# Comparing antibody variants against a polymerase nucleotidyl transferase domain-containing protein

The target was a polymerase nucleotidyl transferase domain-containing protein: MSLKLQVNLQTAKLAEFSRRYGVRELSLFGSVLRGDFRPDSDIDVLVDFEPNAQHSLYDLVRMEEELGALFGRKVDLVEKSGLRNPFRRHEILRTRQVIFAA

The starting Fv, numbered sequentially along each chain, was: VH: QVQLVQSGAEVKKPGASVKVSCKASGYTLTDYNINWMRQAPGQGLEWMGWIIPFLDFTTYADKFQGRVTFTLDTSISTAYMELSRLRSDDTAVYYCARGGGEKDGSYLYYWGQGTLVTVSS VL: DVVMTQSPLSLPVTLGQPASISCRSSQSLLDSKGDNYLHWYLQKPGQSPQLLIYLASKRASGVPDRFSGSGSGTDFTLKISRVEAEDVGVYYCMQTLPPKRTFGQGTKLEIK

In silico complex, binder last:
Amino acid sequence: MSLKLQVNLQTAKLAEFSRRYGVRELSLFGSVLRGDFRPDSDIDVLVDFEPNAQHSLYDLVRMEEELGALFGRKVDLVEKSGLRNPFRRHEILRTRQVIFAA
Amino acid sequence: QVQLVQSGAEVKKPGASVKVSCKASGYTLTDYNINWMRQAPGQGLEWMGWIIPFLDFTTYADKFQGRVTFTLDTSISTAYMELSRLRSDDTAVYYCARGGGEKDGSYLYYWGQGTLVTVSS
Amino acid sequence: DVVMTQSPLSLPVTLGQPASISCRSSQSLLDSKGDNYLHWYLQKPGQSPQLLIYLASKRASGVPDRFSGSGSGTDFTLKISRVEAEDVGVYYCMQTLPPKRTFGQGTKLEIK
Repeated sequence: MSLKLQVNLQTAKLAEFSRRYGVRELSLFGSVLRGDFRPDSDIDVLVDFEPNAQHSLYDLVRMEEELGALFGRKVDLVEKSGLRNPFRRHEILRTRQVIFAA
Repeated sequence: QVQLVQSGAEVKKPGASVKVSCKASGYTLTDYNINWMRQAPGQGLEWMGWIIPFLDFTTYADKFQGRVTFTLDTSISTAYMELSRLRSDDTAVYYCARGGGEKDGSYLYYWGQGTLVTVSS
Repeated sequence: DVVMTQSPLSLPVTLGQPASISCRSSQSLLDSKGDNYLHWYLQKPGQSPQLLIYLASKRASGVPDRFSGSGSGTDFTLKISRVEAEDVGVYYCMQTLPPKRTFGQGTKLEIK
């Protein structure tokens, strides 16, 4: 098994997803990175859209469903531009793991 | 009862690779992240990285990026760490470890017994 | 990367006397929920590390109450109120603020 195969499958799917939705960056955060992740835990994903991307609330629901199918778990999608609390925003941005960047 | 049992000591020559196993029992391997550490003789502990088995996603410490690979075999509840292009300063005891609980599980509570890898010409 | 700095690196202590070990981080380890992601381990000679204190101040199961942890943000302290012979070993602090983990350099405690 090569290291390259492990990276290729997830990276390619995230890149295709990101092109379709105008995504600049995707990140994991929360319990999956803290090590207190449970088998039934949702996966927290932070999305940062391209500046000129247009999306509806229905697009966000669809994105959650597609990422959920990809990861095999329920995804809670959080939009970076919707993070208005500066302390929560700072914590998420300093503790996130980027999984895709354009 | 949660246990992590590692493979036995190994002696390798520079330039070779080593693959250390970590067999988990008392829980389902894919439910928790597995961390890898090492400790050179007389030196401190060093975090090498971790695997998020559920996502098949790995994070490596910068020092090891490009030389280390973490993998799983869920059919035998075993995690693996492979370190390539070995150098003499890779001589160390290698540990696997898992967190302790749900909400307070960020700490490494369960440790394997360690695997001594000696790299010498 | 978060840098962890322990002091002292060597700690000779008279049996029965108190000991104190400091750990500083280059970034705050306090999260928005009030938890400090700093943990203390003891590695006795010839053994794997064992957890002493988690989340800065909580004793792990089976750890004697002579061990206590304190501090918040960037400065943390492990205290042993009365050192016993079984306390000999190397003490490590570790931060687990995502996405990476970092150990301190270690403090070797010896009976003098």

All structures and binding effects here were computed, and only experiments could confirm them.

## Mutant 1

Swapping VH asparagine 33 to methionine and VH phenylalanine 57 to leucine gave a predicted gain, making this the working design. VH Asn33 had hydrogen-bonded to the backbone of target Val32, whereas methionine lay against target Leu33 and Gly35. VH Phe57 had rested on target Gln97 and Ile99, which the smaller leucine only grazed. The pose also shifted, and VL Tyr37 gained a hydrogen bond to target Arg34. Nonpolar packing may suit VH 33, but neither swap was tested alone.

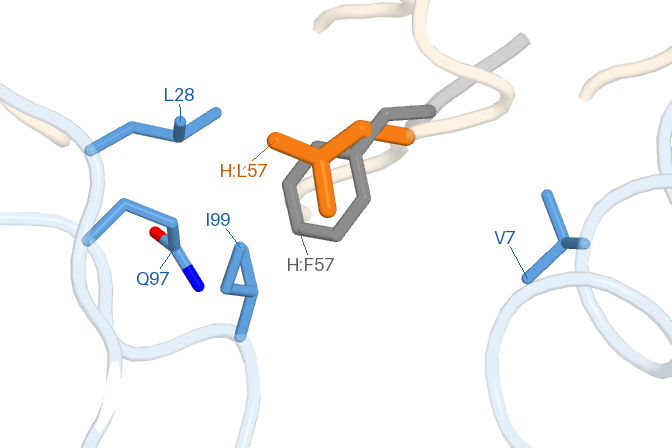
VH phenylalanine 57 (gray) to leucine (orange), with target Val7, Leu28, Gln97 and Ile99 in blue. Only one of the repeated predictions is pictured each time, with dashes for its possible hydrogen bonds; the text follows the consensus of the predictions, so the two can differ.

## Mutant 2

With VH tryptophan 50 to glutamate and VL serine 28 to glutamine, the mutant scored far below the working design. No reliable pose emerged. VH Trp50 had covered target Leu33, while VL Ser28 had bonded to target Arg94 through its backbone, which glutamine could also do. Replacing an aromatic ring with a charge beside leucine seemed the likelier cause.

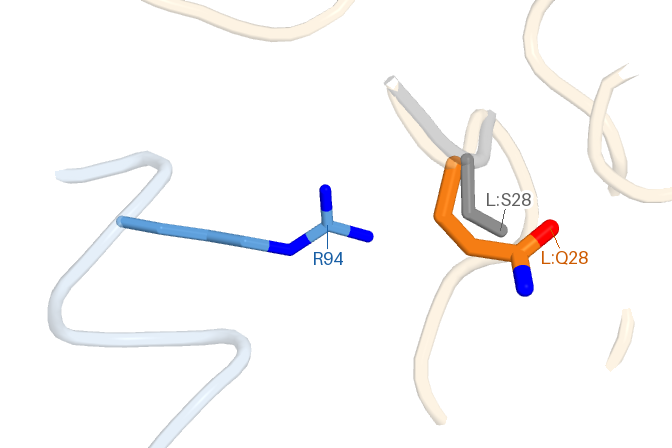
VL serine 28 to glutamine, overlaid on the earlier pose beside target Arg94.

## Mutant 3

VH serine 106 to proline produced a large predicted loss. This serine had only brushed target Arg34, Gly35 and Asp36, yet the mutant could not be placed with confidence. Such light contacts hardly explained the result. Proline restricts the backbone and removes its amide hydrogen, so it may have distorted CDR-H3.

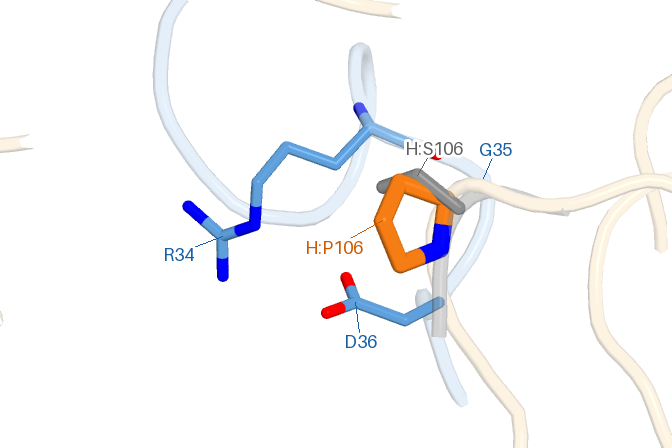
VH serine 106 to proline, overlaid on the earlier pose with target Arg34, Gly35 and Asp36.

## Mutant 4

VL serine 32 to aspartate scored level with the working design and was not kept. Serine had hydrogen-bonded to target Glu91 through both backbone and side chain, whereas aspartate simply rested against it. Those bonds apparently contributed little, perhaps because water could replace them.

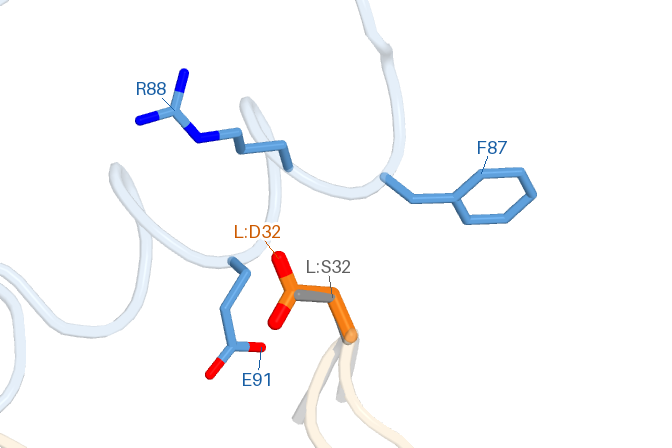
VL serine 32 to aspartate, near target Phe87, Arg88 and Glu91.

## Mutant 5

The predicted effect of VH leucine 55 to tryptophan plus VL arginine 101 to tryptophan was strongly negative. VH Leu55 had sat against target Phe71, and VL Arg101 had hydrogen-bonded to the backbone of target Leu33 and Arg34. The mutant had no dependable pose. Crowding at the first site or lost bonds at the second could have been responsible.

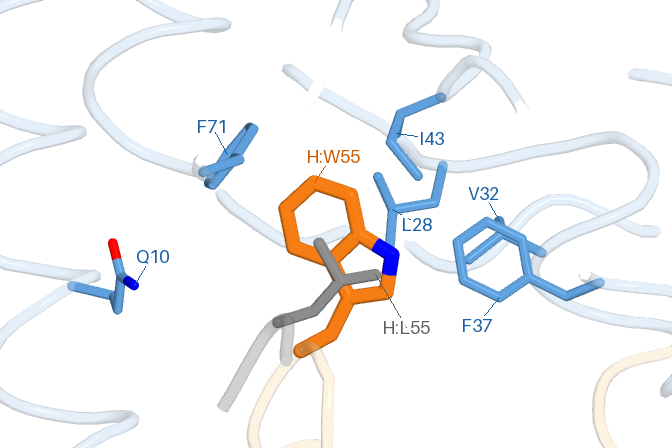
VH leucine 55 to tryptophan, among target Leu28, Phe37, Ile43 and Phe71.

## Mutant 6

VL proline 98 to leucine scored above the working design and replaced it. Proline had touched target Leu33, Arg34 and Thr95, while leucine kept only Thr95. Elsewhere, VH Tyr107 and VL Tyr37 gained hydrogen bonds to target Asp36. Removing the rigid proline may have let the surrounding loops settle more favorably.

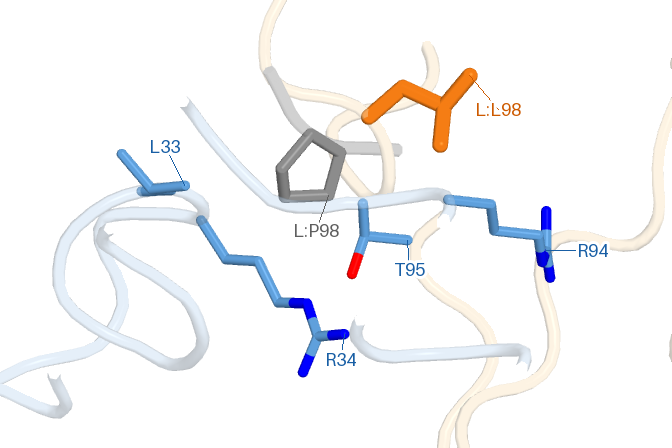
VL proline 98 to leucine, with target Leu33, Arg34, Arg94 and Thr95.

## Mutant 7

Pairing VH leucine 55 to lysine with VL leucine 97 to isoleucine was expected to hurt badly. The leucines had contacted target Phe71 and Thr95, respectively, and no trustworthy pose remained. Burying lysine's charge beside phenylalanine was a plausible cost, although isoleucine's branching near the backbone could also have disturbed CDR-L3.

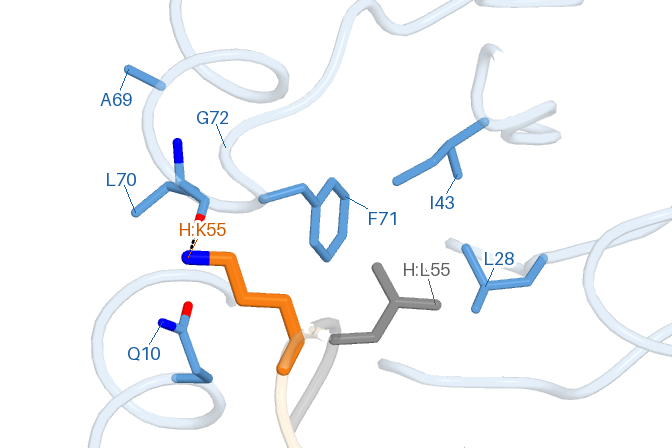
VH leucine 55 to lysine, near target Gln10, Leu28, Ile43 and Phe71.

## Mutant 8

VH leucine 55 to asparagine with VH serine 106 to threonine was far inferior by the score. Asparagine still met target Phe71, threonine packed against target Asp36, and VH Leu57 reached target Leu28, so the contacts showed no obvious damage. A polar amide may have been costly in that greasy site, but threonine could have shared the blame.

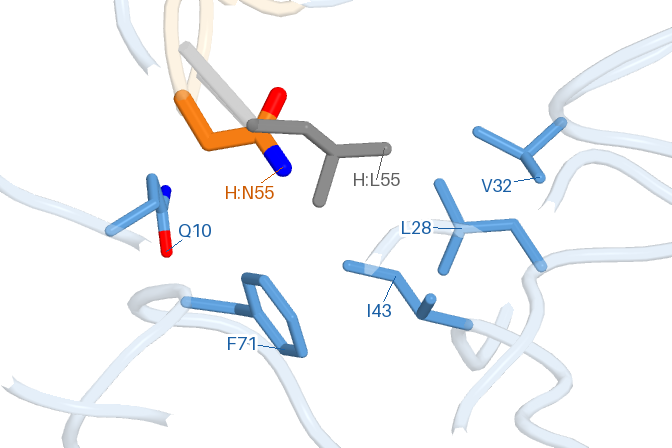
VH leucine 55 to asparagine, with target Leu28, Val32, Ile43 and Phe71.

## Mutant 9

Changing VL proline 99 to serine brought a predicted loss. Packing against target Thr95 gave way to a hydrogen bond with target Gln97. That bond apparently did not repay the loss of the ring's contact or rigidity. Unlike its neighbor at VL 98, this proline seemed worth keeping.

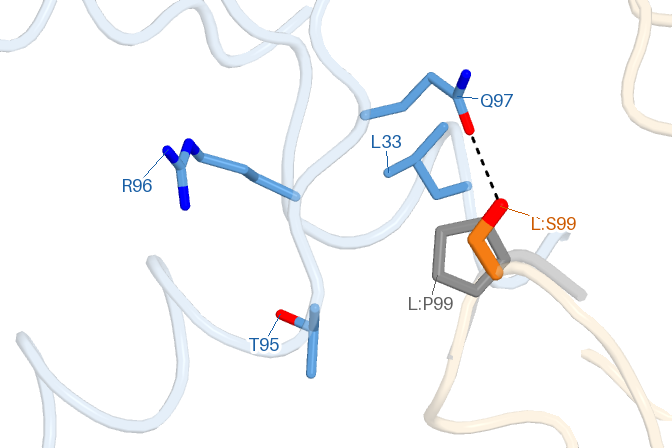
VL proline 99 to serine, beside target Leu33, Thr95, Arg96 and Gln97.

## Mutant 10

VL serine 32 to leucine had an essentially neutral predicted effect and was set aside. Leucine lay across target Phe87, Arg88 and Glu91, giving up serine's hydrogen bonds to Glu91. VL Leu30 gained a backbone bond to target Arg94, while VL Arg101 lost its bond to target Arg34. These changes may have canceled out.

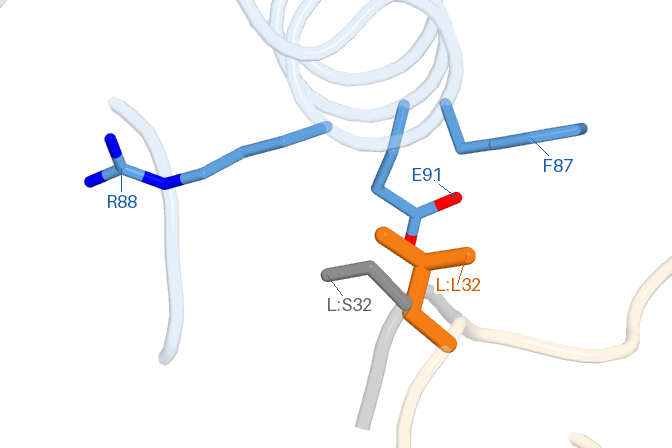
VL serine 32 to leucine, with target Phe87, Arg88 and Glu91.

## Mutant 11

VH isoleucine 52 to arginine scored below the working design. Arginine preserved the packing against target Val32, bonded to its backbone and reached target Phe37. However, the salt bridge from VH Asp31 to target Arg73 disappeared, as did the bond from VH Tyr107 to target Asp36. Accommodating a long, charged side chain may have cost more than it added.

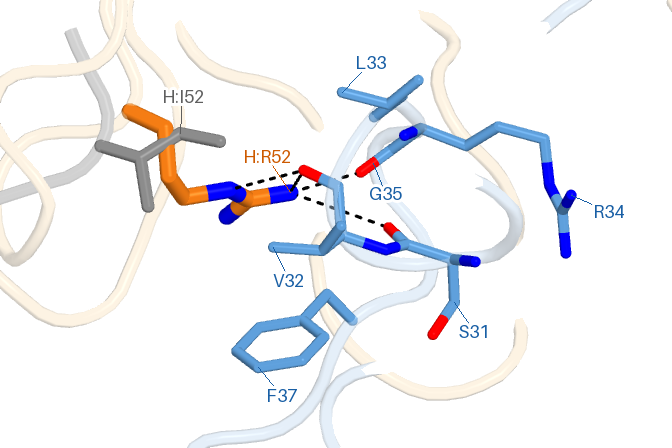
VH isoleucine 52 to arginine, near target Val32, Leu33 and Phe37.

## Mutant 12

A large predicted loss followed the swap of VL arginine 101 to valine. Arginine had bonded to the backbone of target Leu33 and Arg34 and leaned against Arg34. Valine has neither the reach nor the side-chain donors for this, and the pose became uncertain. This single swap suggested that VL Arg101 was an anchor.

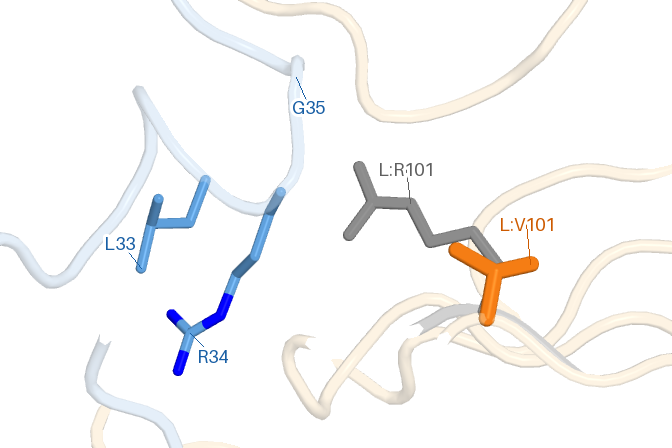
VL arginine 101 to valine, overlaid on the earlier pose with target Leu33, Arg34 and Gly35.

## Mutant 13

Together, VL aspartate 31 to tyrosine and VL arginine 101 to glutamate had a negative predicted effect. Tyrosine removed a like-charge pairing with target Glu91 but scarcely reached that residue. Glutamate made no lasting target contact, and the pose shifted. Any relief from repulsion was probably outweighed by losing arginine's bonds to the target backbone.

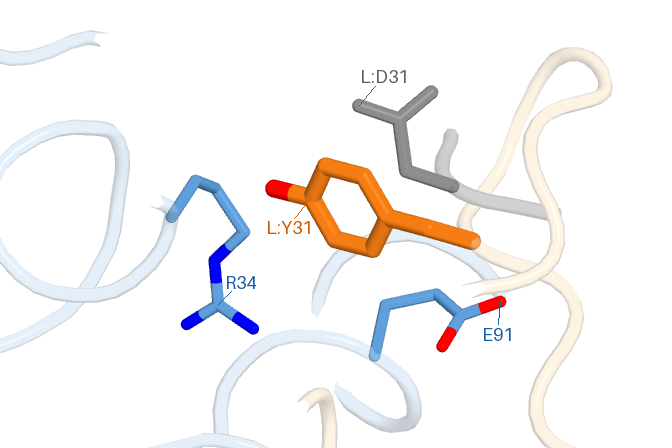
VL aspartate 31 to tyrosine, with target Arg34 and Glu91.

## Mutant 14

VH aspartate 56 to valine was far superior by the score and was carried forward. Aspartate had contacted Gln6 and Val7 on a target helix. Valine kept both and added target Gln10, while neighboring VH Leu55 regained contact with target Leu28. Valine probably suited this uncharged surface because it could pack without the cost of stripping water from a carboxylate.

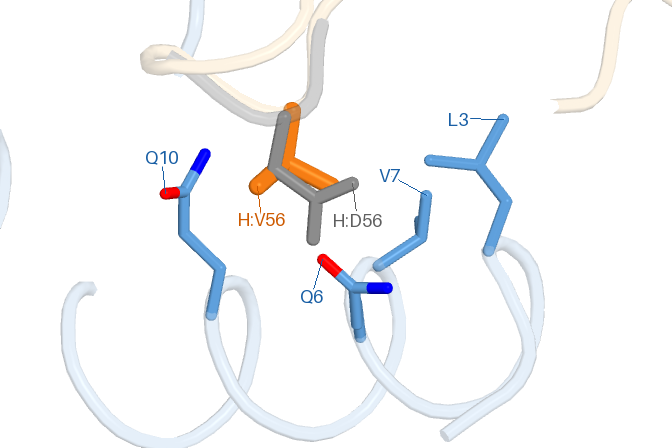
VH aspartate 56 to valine, beside target Leu3, Gln6, Val7 and Gln10.

## Mutant 15

Swapping VH serine 106 to glutamine left the score about unchanged, so serine stayed. Its faint contacts with target Gly35 and Asp36 vanished, and glutamine found no consistent partner. This tolerance supported the idea that proline had hurt through loop shape.

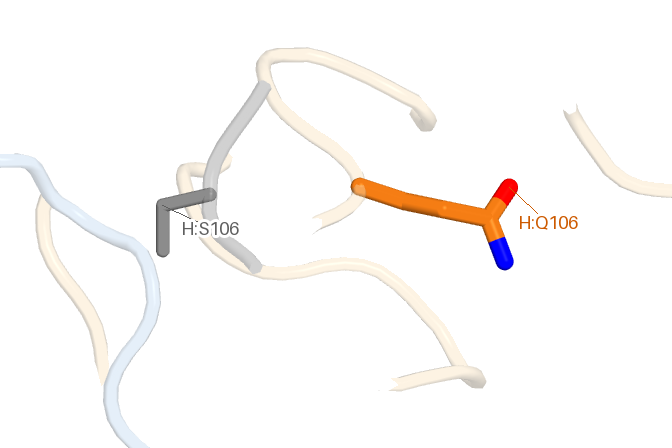
VH serine 106 to glutamine, with the old binder overlaid on the new pose and no target residue close enough to draw.

## Mutant 16

VL serine 32 to lysine was expected to hurt. The hydrogen bonds to target Glu91 disappeared, and lysine lay against the positively charged target Arg88. Since aspartate and leucine had shed the same bonds without penalty, charge repulsion was the likelier explanation.

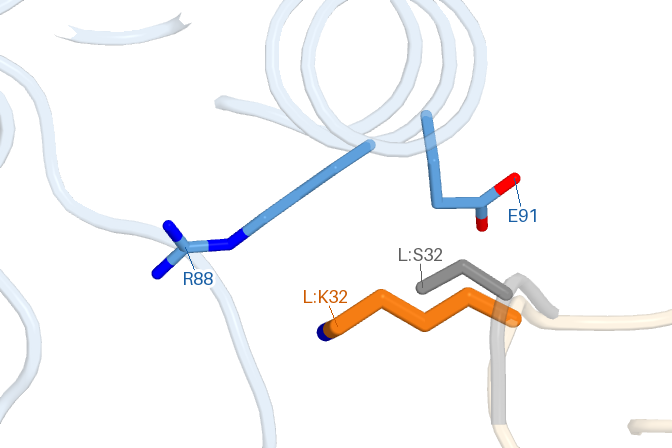
VL serine 32 to lysine, near target Arg88 and Glu91.

## Mutant 17

On its own, VL arginine 101 to glutamate scored far below the working design. Glutamate, whose carboxylate cannot donate arginine's hydrogen bonds, merely skimmed target Leu33. VL Gln27 and VL Tyr37 also lost their bonds to target Arg94 and Arg34, respectively. The loss was larger than in mutant 13, but the backgrounds differed, so VL Tyr31 could not be credited with cushioning it there.

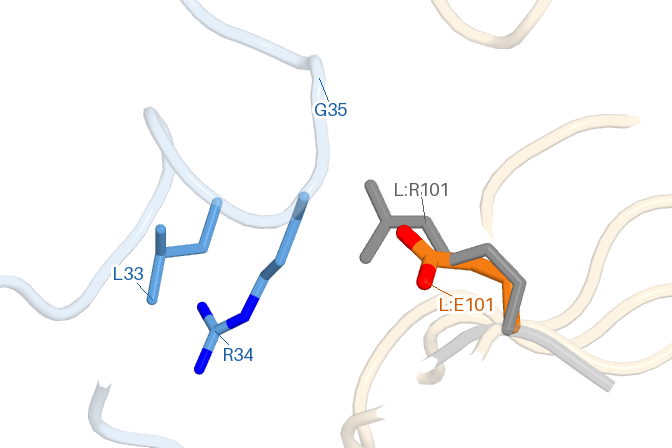
VL arginine 101 to glutamate, with target Leu33, Arg34 and Gly35.

## What this target wants from a binder

Mutant 14 was the best overall and scored far above the start. It carried VH Met33, VH Val56, VH Leu57 and VL Leu98: VH: QVQLVQSGAEVKKPGASVKVSCKASGYTLTDYMINWMRQAPGQGLEWMGWIIPFLVLTTYADKFQGRVTFTLDTSISTAYMELSRLRSDDTAVYYCARGGGEKDGSYLYYWGQGTLVTVSS VL: DVVMTQSPLSLPVTLGQPASISCRSSQSLLDSKGDNYLHWYLQKPGQSPQLLIYLASKRASGVPDRFSGSGSGTDFTLKISRVEAEDVGVYYCMQTLLPKRTFGQGTKLEIK

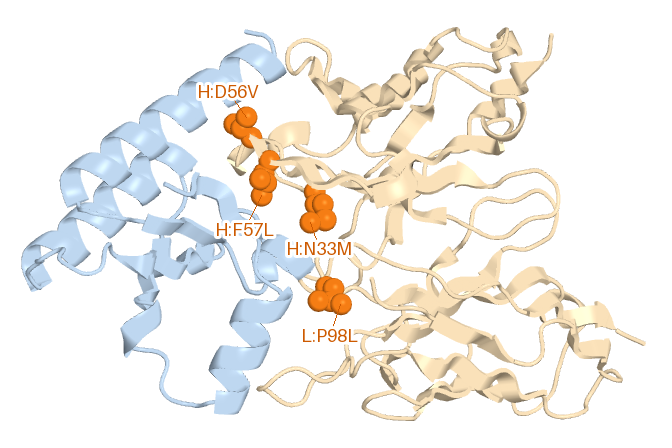
The final complex, with the target pale blue, the binder pale orange and side chains differing from the start as orange spheres.

The predictions favored a largely nonpolar CDR-H2, with VH Val56 against the target's Gln6 to Gln10 helix and VH Ile52 on target Val32. VH Leu55 on target Phe71 and VH Trp50 on target Leu33 also looked important, though both were changed only alongside other swaps. VH Met33 and VH Leu57 were likewise supported only as a pair.

The clearest polar preference was VL Arg101, a long hydrogen-bond donor reaching the backbone of target Leu33 and Arg34. Nearby, the predictions favored leucine at VL 98 and proline at VL 99, both against target Thr95.

VL 32 tolerated aspartate or leucine, and VH 106 tolerated glutamine. The predictions argued against lysine at VL 32, proline at VH 106, arginine at VH 52, aspartate at VH 56 and every tested replacement of VL Arg101. More tentatively, they disfavored bulky or polar side chains at VH 55.